# Side-chain swaps in a nanobody against PqqA binding protein

The target is PqqA binding protein, or possibly one domain of it, and the binder is a nanobody.

Target sequence: MAQQDIYQLRRGWRLQWEAIQGCHVILYPEGMVKLSTTAGAILEQVDGRQSVADIIATLQRRYPGAETLTDDVVQFIEEARSNGWLTVKEVHCG

Starting nanobody: QVQLVESGGGLVQAGGSLRLSCAASGSNFGINSMGWYRQAPGKERELVAAINSDGYTYYADSVKGRFTISRDNAKNTVYLQMNSLKPEDTAVYYCNFLKFRRGYIVERKGGYWGKGTPVTVSS

Modelled complex:
Amino acid sequence: MAQQDIYQLRRGWRLQWEAIQGCHVILYPEGMVKLSTTAGAILEQVDGRQSVADIIATLQRRYPGAETLTDDVVQFIEEARSNGWLTVKEVHCG
Amino acid sequence: QVQLVESGGGLVQAGGSLRLSCAASGSNFGINSMGWYRQAPGKERELVAAINSDGYTYYADSVKGRFTISRDNAKNTVYLQMNSLKPEDTAVYYCNFLKFRRGYIVERKGGYWGKGTPVTVSS
């Protein structure tokens, strides 16, 4: 996974805030994914336009002093990709 | 073929305790995450507690401090110790496998569900 890659949610899957549960969830046909506050914040930035590097920069501005933020974003995006939650929209060459 | 059998439910007065058991058949119990769900009449099934293979736990706010999930890999069994029970805890309780990783829990609406074990807490 390159930090200049751009990701989006898999077609037919939706990110939603669940007020009763107090967290973000991903809704898919067979169920849902309940997200931590950090995972929800990361996925909120995945819009098919921002690269992984853009997402990291955005979250660093919003959460100054988050020492592990880069690692958290990279790790979560890689897990979400391997789980099939995200698809690559643009691959940056060069 | 994997089967899940819940047991240990019953009628108990408010303030009482119950211990639920979920026996799993099949291989690979020790590498899977397990959760306890409950469904009150007219409500959707909700996750109340989960435990992953590393022993990390999750609790819903409504039960935190009162319920304890644990597992015994040698017996392929997950437990839910329920203390200080309230009438609001009345529901049918189910166990199931789920994916529980740092930062997220994956829940399924469909698929296999056991019969559950009913718990009634009287005031």

The site combines a stretch of target strand, around Met32 to Lys34, with neighbouring loops and helices. The nanobody's CDR3 loop lies along that strand, backbone to backbone. Numbering is sequential along each chain, not an antibody scheme.

All structures and binding changes here are computed predictions, not observations. Each design is made from, and compared with, the best so far, called the reference. Residues belong to the binder unless marked as the target's.

## Tyr104Trp/Glu107Asn

Q: Tyr104 contacts target Val33, Trp85 and Asn83, while Glu107 forms a salt bridge with target Lys34. Would Tyr104Trp/Glu107Asn help or hurt?

A: Hurt, the model predicts, and the complex cannot be placed reliably. The larger ring or the lost charge could be responsible.

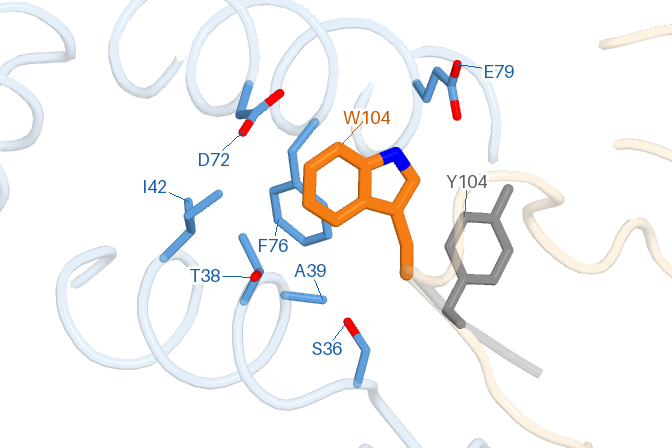
Tyr104Trp near target Phe76 and Glu79, with the old side chain gray, the new one orange and target residues blue. Here and below, any dashes link polar atoms that lie close in one sampled model; the discussion ignores those that don't recur across predictions.

## Gly103His/Gly110Leu

Q: Gly103's backbone hydrogen-bonds to target Ser36, and Gly110 grazes target Glu30. Does Gly103His/Gly110Leu make a weaker binder?

A: No, a stronger one in prediction, and it becomes the reference. His103 adds a side-chain bond to target Ser36 and touches target Thr38. Leu110 rests against target Glu30 and bonds to its backbone. Either may fill unused space.

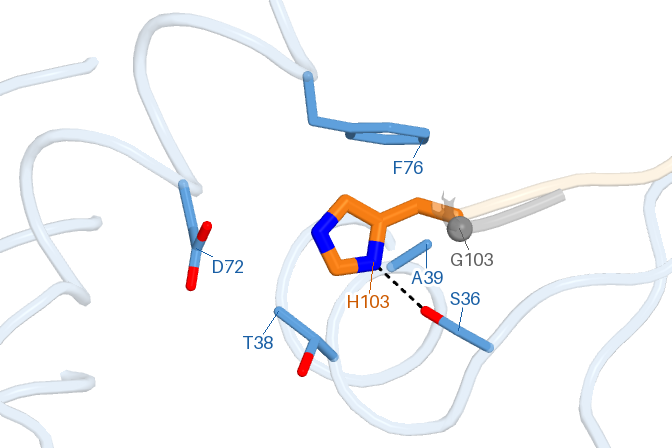
Gly103His beside target Ser36 and Thr38.

## Ile105Tyr

Q: Ile105 pairs with target Lys34 through the backbone. Does Ile105Tyr compromise binding?

A: Yes, severely, by prediction, leaving no trustworthy pose. Isoleucine's branching may support the strand shape, though the contacts alone do not explain the loss.

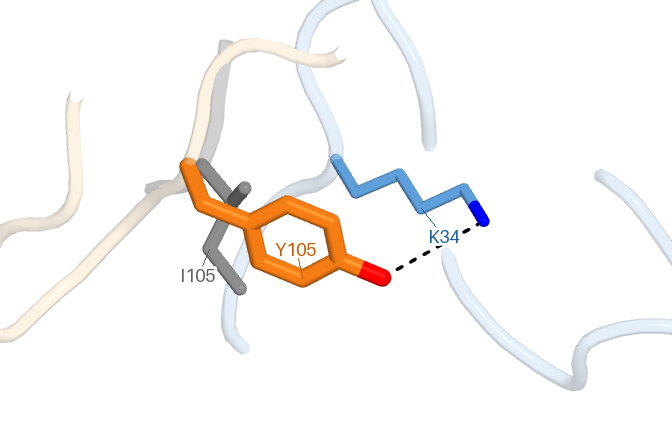
Ile105Tyr beside target Lys34.

## His103Tyr/Tyr104His

Q: His103 meets target Ser36 and Thr38, and Tyr104 lies against target Val33, Phe76, Glu79 and Trp85. Does His103Tyr/Tyr104His leave binding unchanged?

A: No, predicted binding falls sharply and the pose is uncertain. Histidine may cover Tyr104's largely hydrophobic patch poorly, but neither swap is isolated.

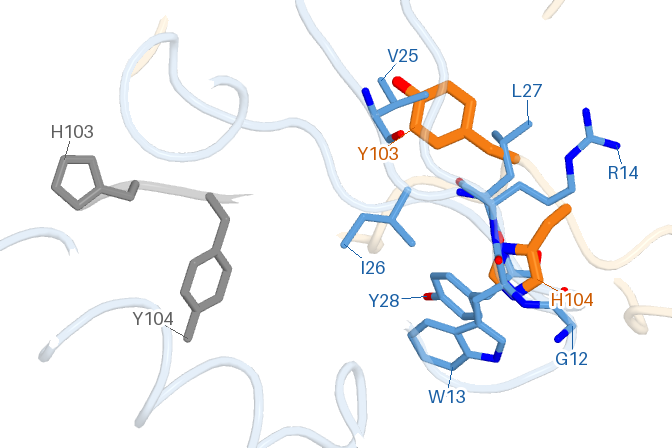
His103Tyr/Tyr104His laid onto the earlier pose, with target Trp13, Arg14 and Tyr28.

## Tyr104Ser/Ile105Val

Q: Tyr104 fills that same patch, and Ile105 pairs with target Lys34. Is Tyr104Ser/Ile105Val predicted to strengthen or weaken binding?

A: To weaken it greatly, with no dependable pose. Valine keeps the branching, so the missing ring is the likelier cause.

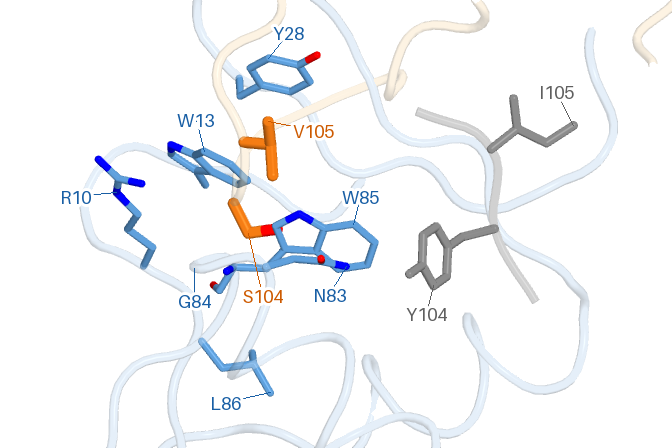
Tyr104Ser/Ile105Val laid onto the earlier pose, with target Asn83 and Trp85.

## His103Tyr/Glu107Val

Q: His103 touches target Ser36 and Thr38, and Glu107 now contacts target Tyr28 and Met32. Should His103Tyr/Glu107Val be avoided?

A: No, it boosts predicted binding and becomes the reference. Tyr103 hydrogen-bonds to target Asp72 and leans on target Gln75 and Phe76, while Val107 lies against target Met32 and Lys34. The longer ring seems to reach the helix, and valine suits a strand. This also points to His104 as the earlier problem.

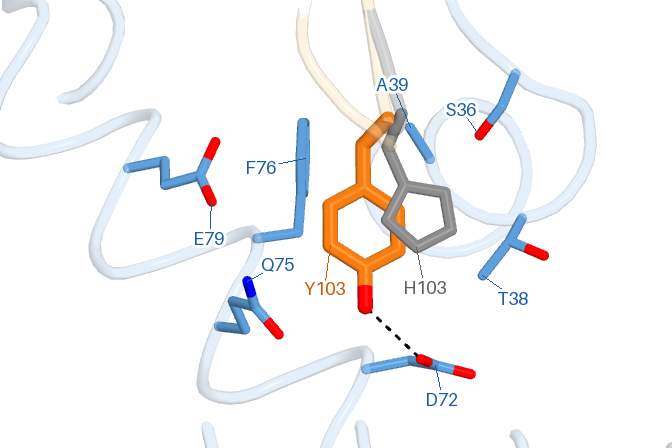
His103Tyr with target Asp72, Gln75 and Phe76.

## Tyr103Gly/Val107Glu

Q: Tyr103 reaches target Asp72, Gln75 and Phe76, and Val107 touches target Met32 and Lys34. Would Tyr103Gly/Val107Glu help or hurt?

A: Hurt badly, in the model, and no reliable pose emerges. Restoring both starting residues probably sacrifices their replacements' packing.

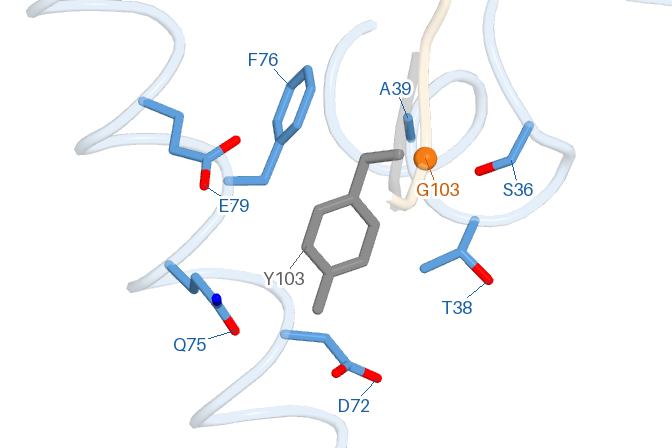
Tyr103Gly with target Ser36, Asp72 and Phe76.

## Tyr58Asp

Q: Tyr58, in CDR2, rests against target Lys34. Does Tyr58Asp make a weaker binder?

A: No, a stronger one is predicted, and it is the new reference. Asp58 forms a salt bridge with target Lys34, and framework Asp61 gains contact with target Gln21. This lone swap suggests that the lysine prefers an opposite charge here to a ring.

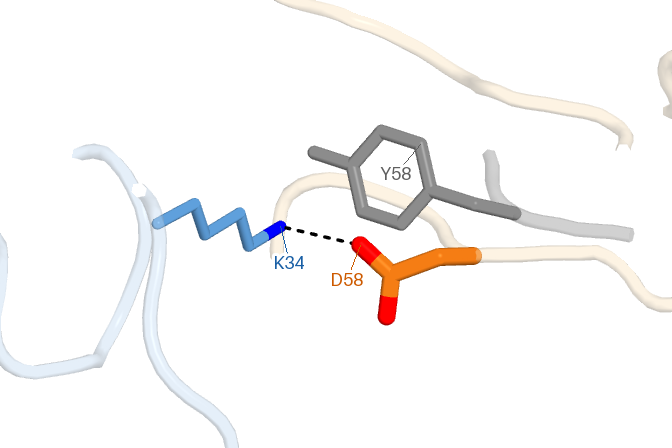
Tyr58Asp beside target Lys34.

## Arg101Gly/Arg108His

Q: Arg101 has no lasting target contact, and Arg108 only brushes target Tyr28, Glu30 and Gly31. Does Arg101Gly/Arg108His compromise binding?

A: Yes, predicted binding drops steeply and the placement is unreliable. The contacts do not explain this, though glycine might loosen the loop.

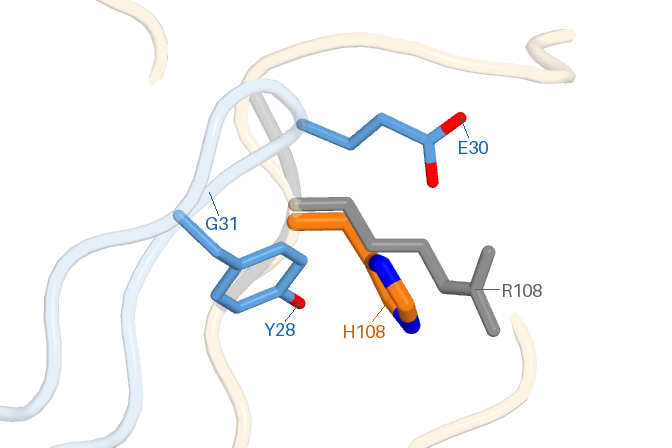
Arg108His near target Tyr28, Glu30 and Gly31.

## Val106Leu/Val107Gln

Q: Val106 nestles against target Val33 and Trp85, and Val107 against target Met32. Does Val106Leu/Val107Gln leave binding unchanged?

A: No, computed binding goes far down. Gln107 keeps target Met32, but Leu106 loses target Trp85, and Tyr104 loses its hydrogen bond to target Glu79. Compact, branched side chains may fit this strand better.

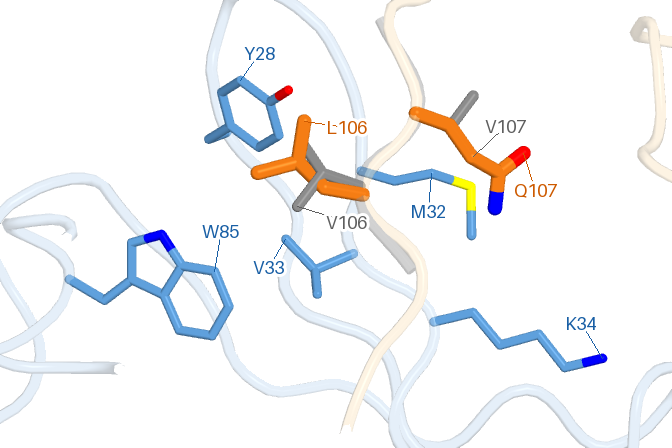
Val106Leu/Val107Gln with target Met32, Val33 and Trp85.

## Ile105Trp/Val107Phe

Q: Ile105 and Val107 pair with the backbone of target Lys34 and Met32. Is Ile105Trp/Val107Phe predicted to strengthen or weaken binding?

A: To weaken it greatly, without a credible pose. As with Tyr105, bulky rings may disturb the pairing.

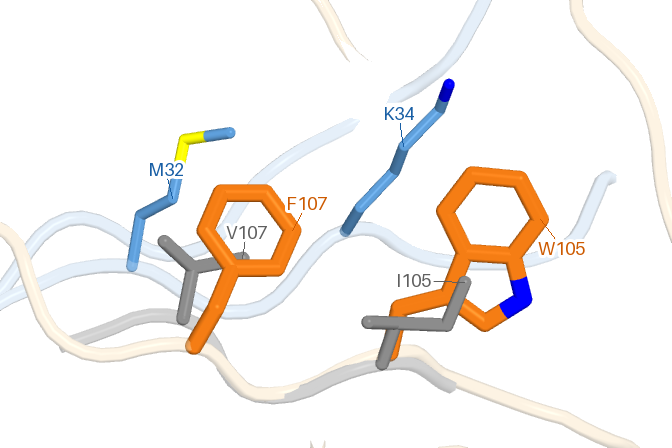
Ile105Trp/Val107Phe beside target Met32 and Lys34.

## Tyr59Arg/Arg108Asn

Q: Tyr59 makes a backbone hydrogen bond with target Lys34, and Arg108 skims target Tyr28, Glu30 and Gly31. Should Tyr59Arg/Arg108Asn be avoided?

A: No, predicted binding rises, and this becomes the reference. Both positions keep their contacts, while framework Ala60 and Asp61 engage target Gln21 further. The gain may therefore be indirect, and neither swap can claim it alone.

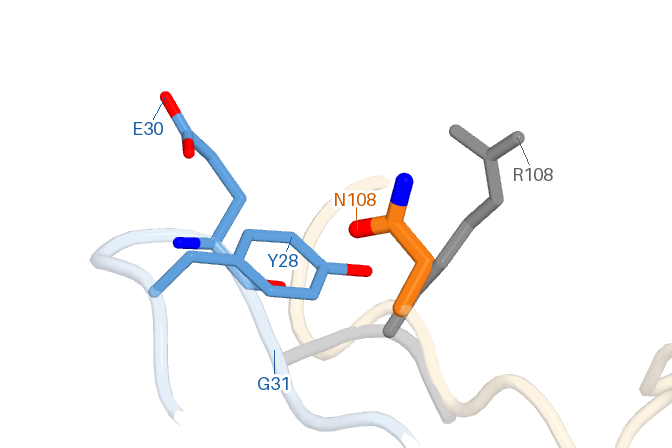
Arg108Asn near target Tyr28, Glu30 and Gly31.

## Tyr56Ser/Phe100Tyr

Q: Neither Tyr56 nor Phe100 touches the target consistently. Would Tyr56Ser/Phe100Tyr help or hurt?

A: Hurt considerably, the model predicts, and the pose becomes doubtful. Interface contacts offer no explanation, but these residues may support the binder's loops.

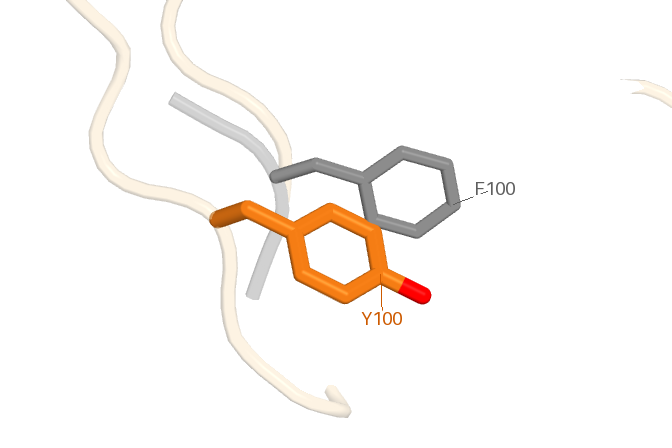
Phe100Tyr, with no target residue close enough to draw.

## Tyr103Leu/Val107Glu

Q: Tyr103 bonds to target Asp72 and touches target Gln75 and Phe76, while Val107 contacts target Tyr28 and Met32. Does Tyr103Leu/Val107Glu make a weaker binder?

A: Yes, much weaker in prediction. Leu103 still touches target Asp72 and Phe76 but has no hydroxyl to bond with. Glu107 keeps only its backbone pairing, and Asp58's salt bridge disappears. Hydrophobic bulk at 103 seems insufficient, though Glu107 may share the blame.

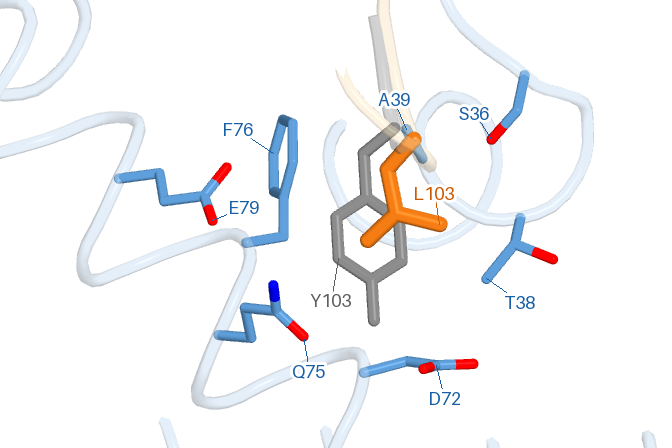
Tyr103Leu with target Thr38, Asp72 and Phe76.

## Asp58Tyr/Tyr103Asp

Q: Asp58 pairs its charge with target Lys34, and Tyr103 reaches target Asp72, Gln75 and Phe76. Does Asp58Tyr/Tyr103Asp compromise binding?

A: Yes, heavily, by prediction. Tyr58 merely rests against the lysine, and Asp103 touches only target Ser36. Aspartate is probably too short to reach the helix and may be repelled by target Asp72.

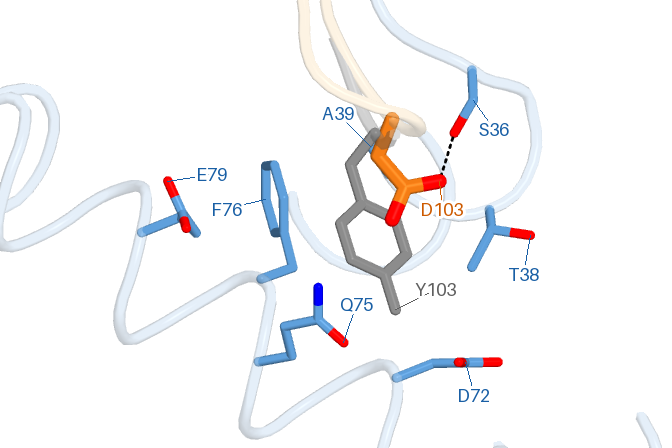
Tyr103Asp with target Ser36, Asp72 and Phe76.

## Ile31Ser/Leu110Gly

Q: Ile31, in CDR1, makes no regular target contact, and Leu110 leans on target Glu30. Does Ile31Ser/Leu110Gly leave binding unchanged?

A: Yes, predicted binding is about the same, and the reference stays. Ser31 remains off the interface, Gly110 just grazes target Glu30, and Asn108 gains a hydrogen bond to target Tyr28. Leucine appears dispensable in this setting.

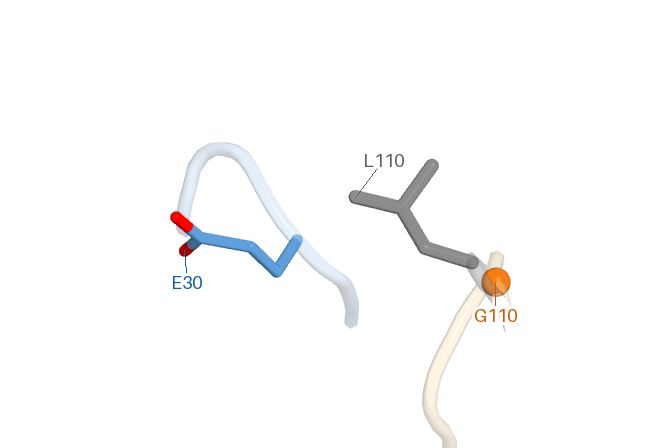
Leu110Gly beside target Glu30.

## What this target wants

The best design carries Tyr58Asp/Tyr59Arg/Gly103Tyr/Glu107Val/Arg108Asn/Gly110Leu. It has a confidently modelled interface and is predicted to bind far better than the start.

Final nanobody: QVQLVESGGGLVQAGGSLRLSCAASGSNFGINSMGWYRQAPGKERELVAAINSDGYTDRADSVKGRFTISRDNAKNTVYLQMNSLKPEDTAVYYCNFLKFRRYYIVVNKLGYWGKGTPVTVSS

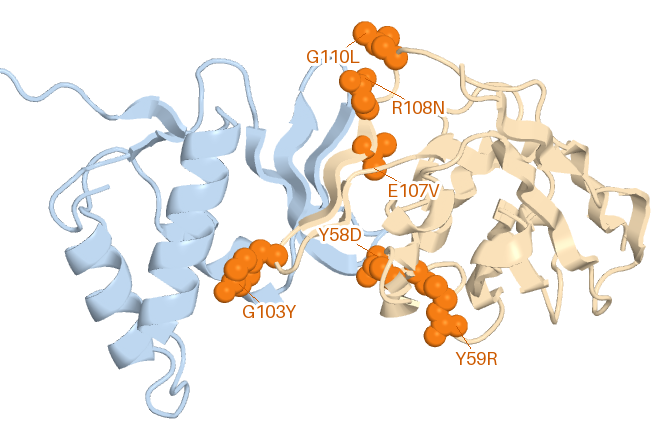
The final complex, with the target pale blue, the binder pale orange and changed side chains as orange spheres.

The predictions favor a CDR3 that pairs with the target strand through compact, branched residues: Ile105, Val106 and Val107. They favor tyrosine at 103, reaching target Asp72 and Phe76, and at 104, covering target Val33 and Trp85 while bonding to target Glu79 and Asn83. At 58 they favor aspartate facing target Lys34, with the nearby framework meeting target Gln21.

They argue against large rings at 105, replacing Tyr104, or giving up Tyr103 and Val107 together, although most of this evidence comes from paired swaps. Positions 31 and 110 look tolerant, but other residues with little target contact, such as Tyr56, Phe100 and Arg101, cannot be assumed free to change.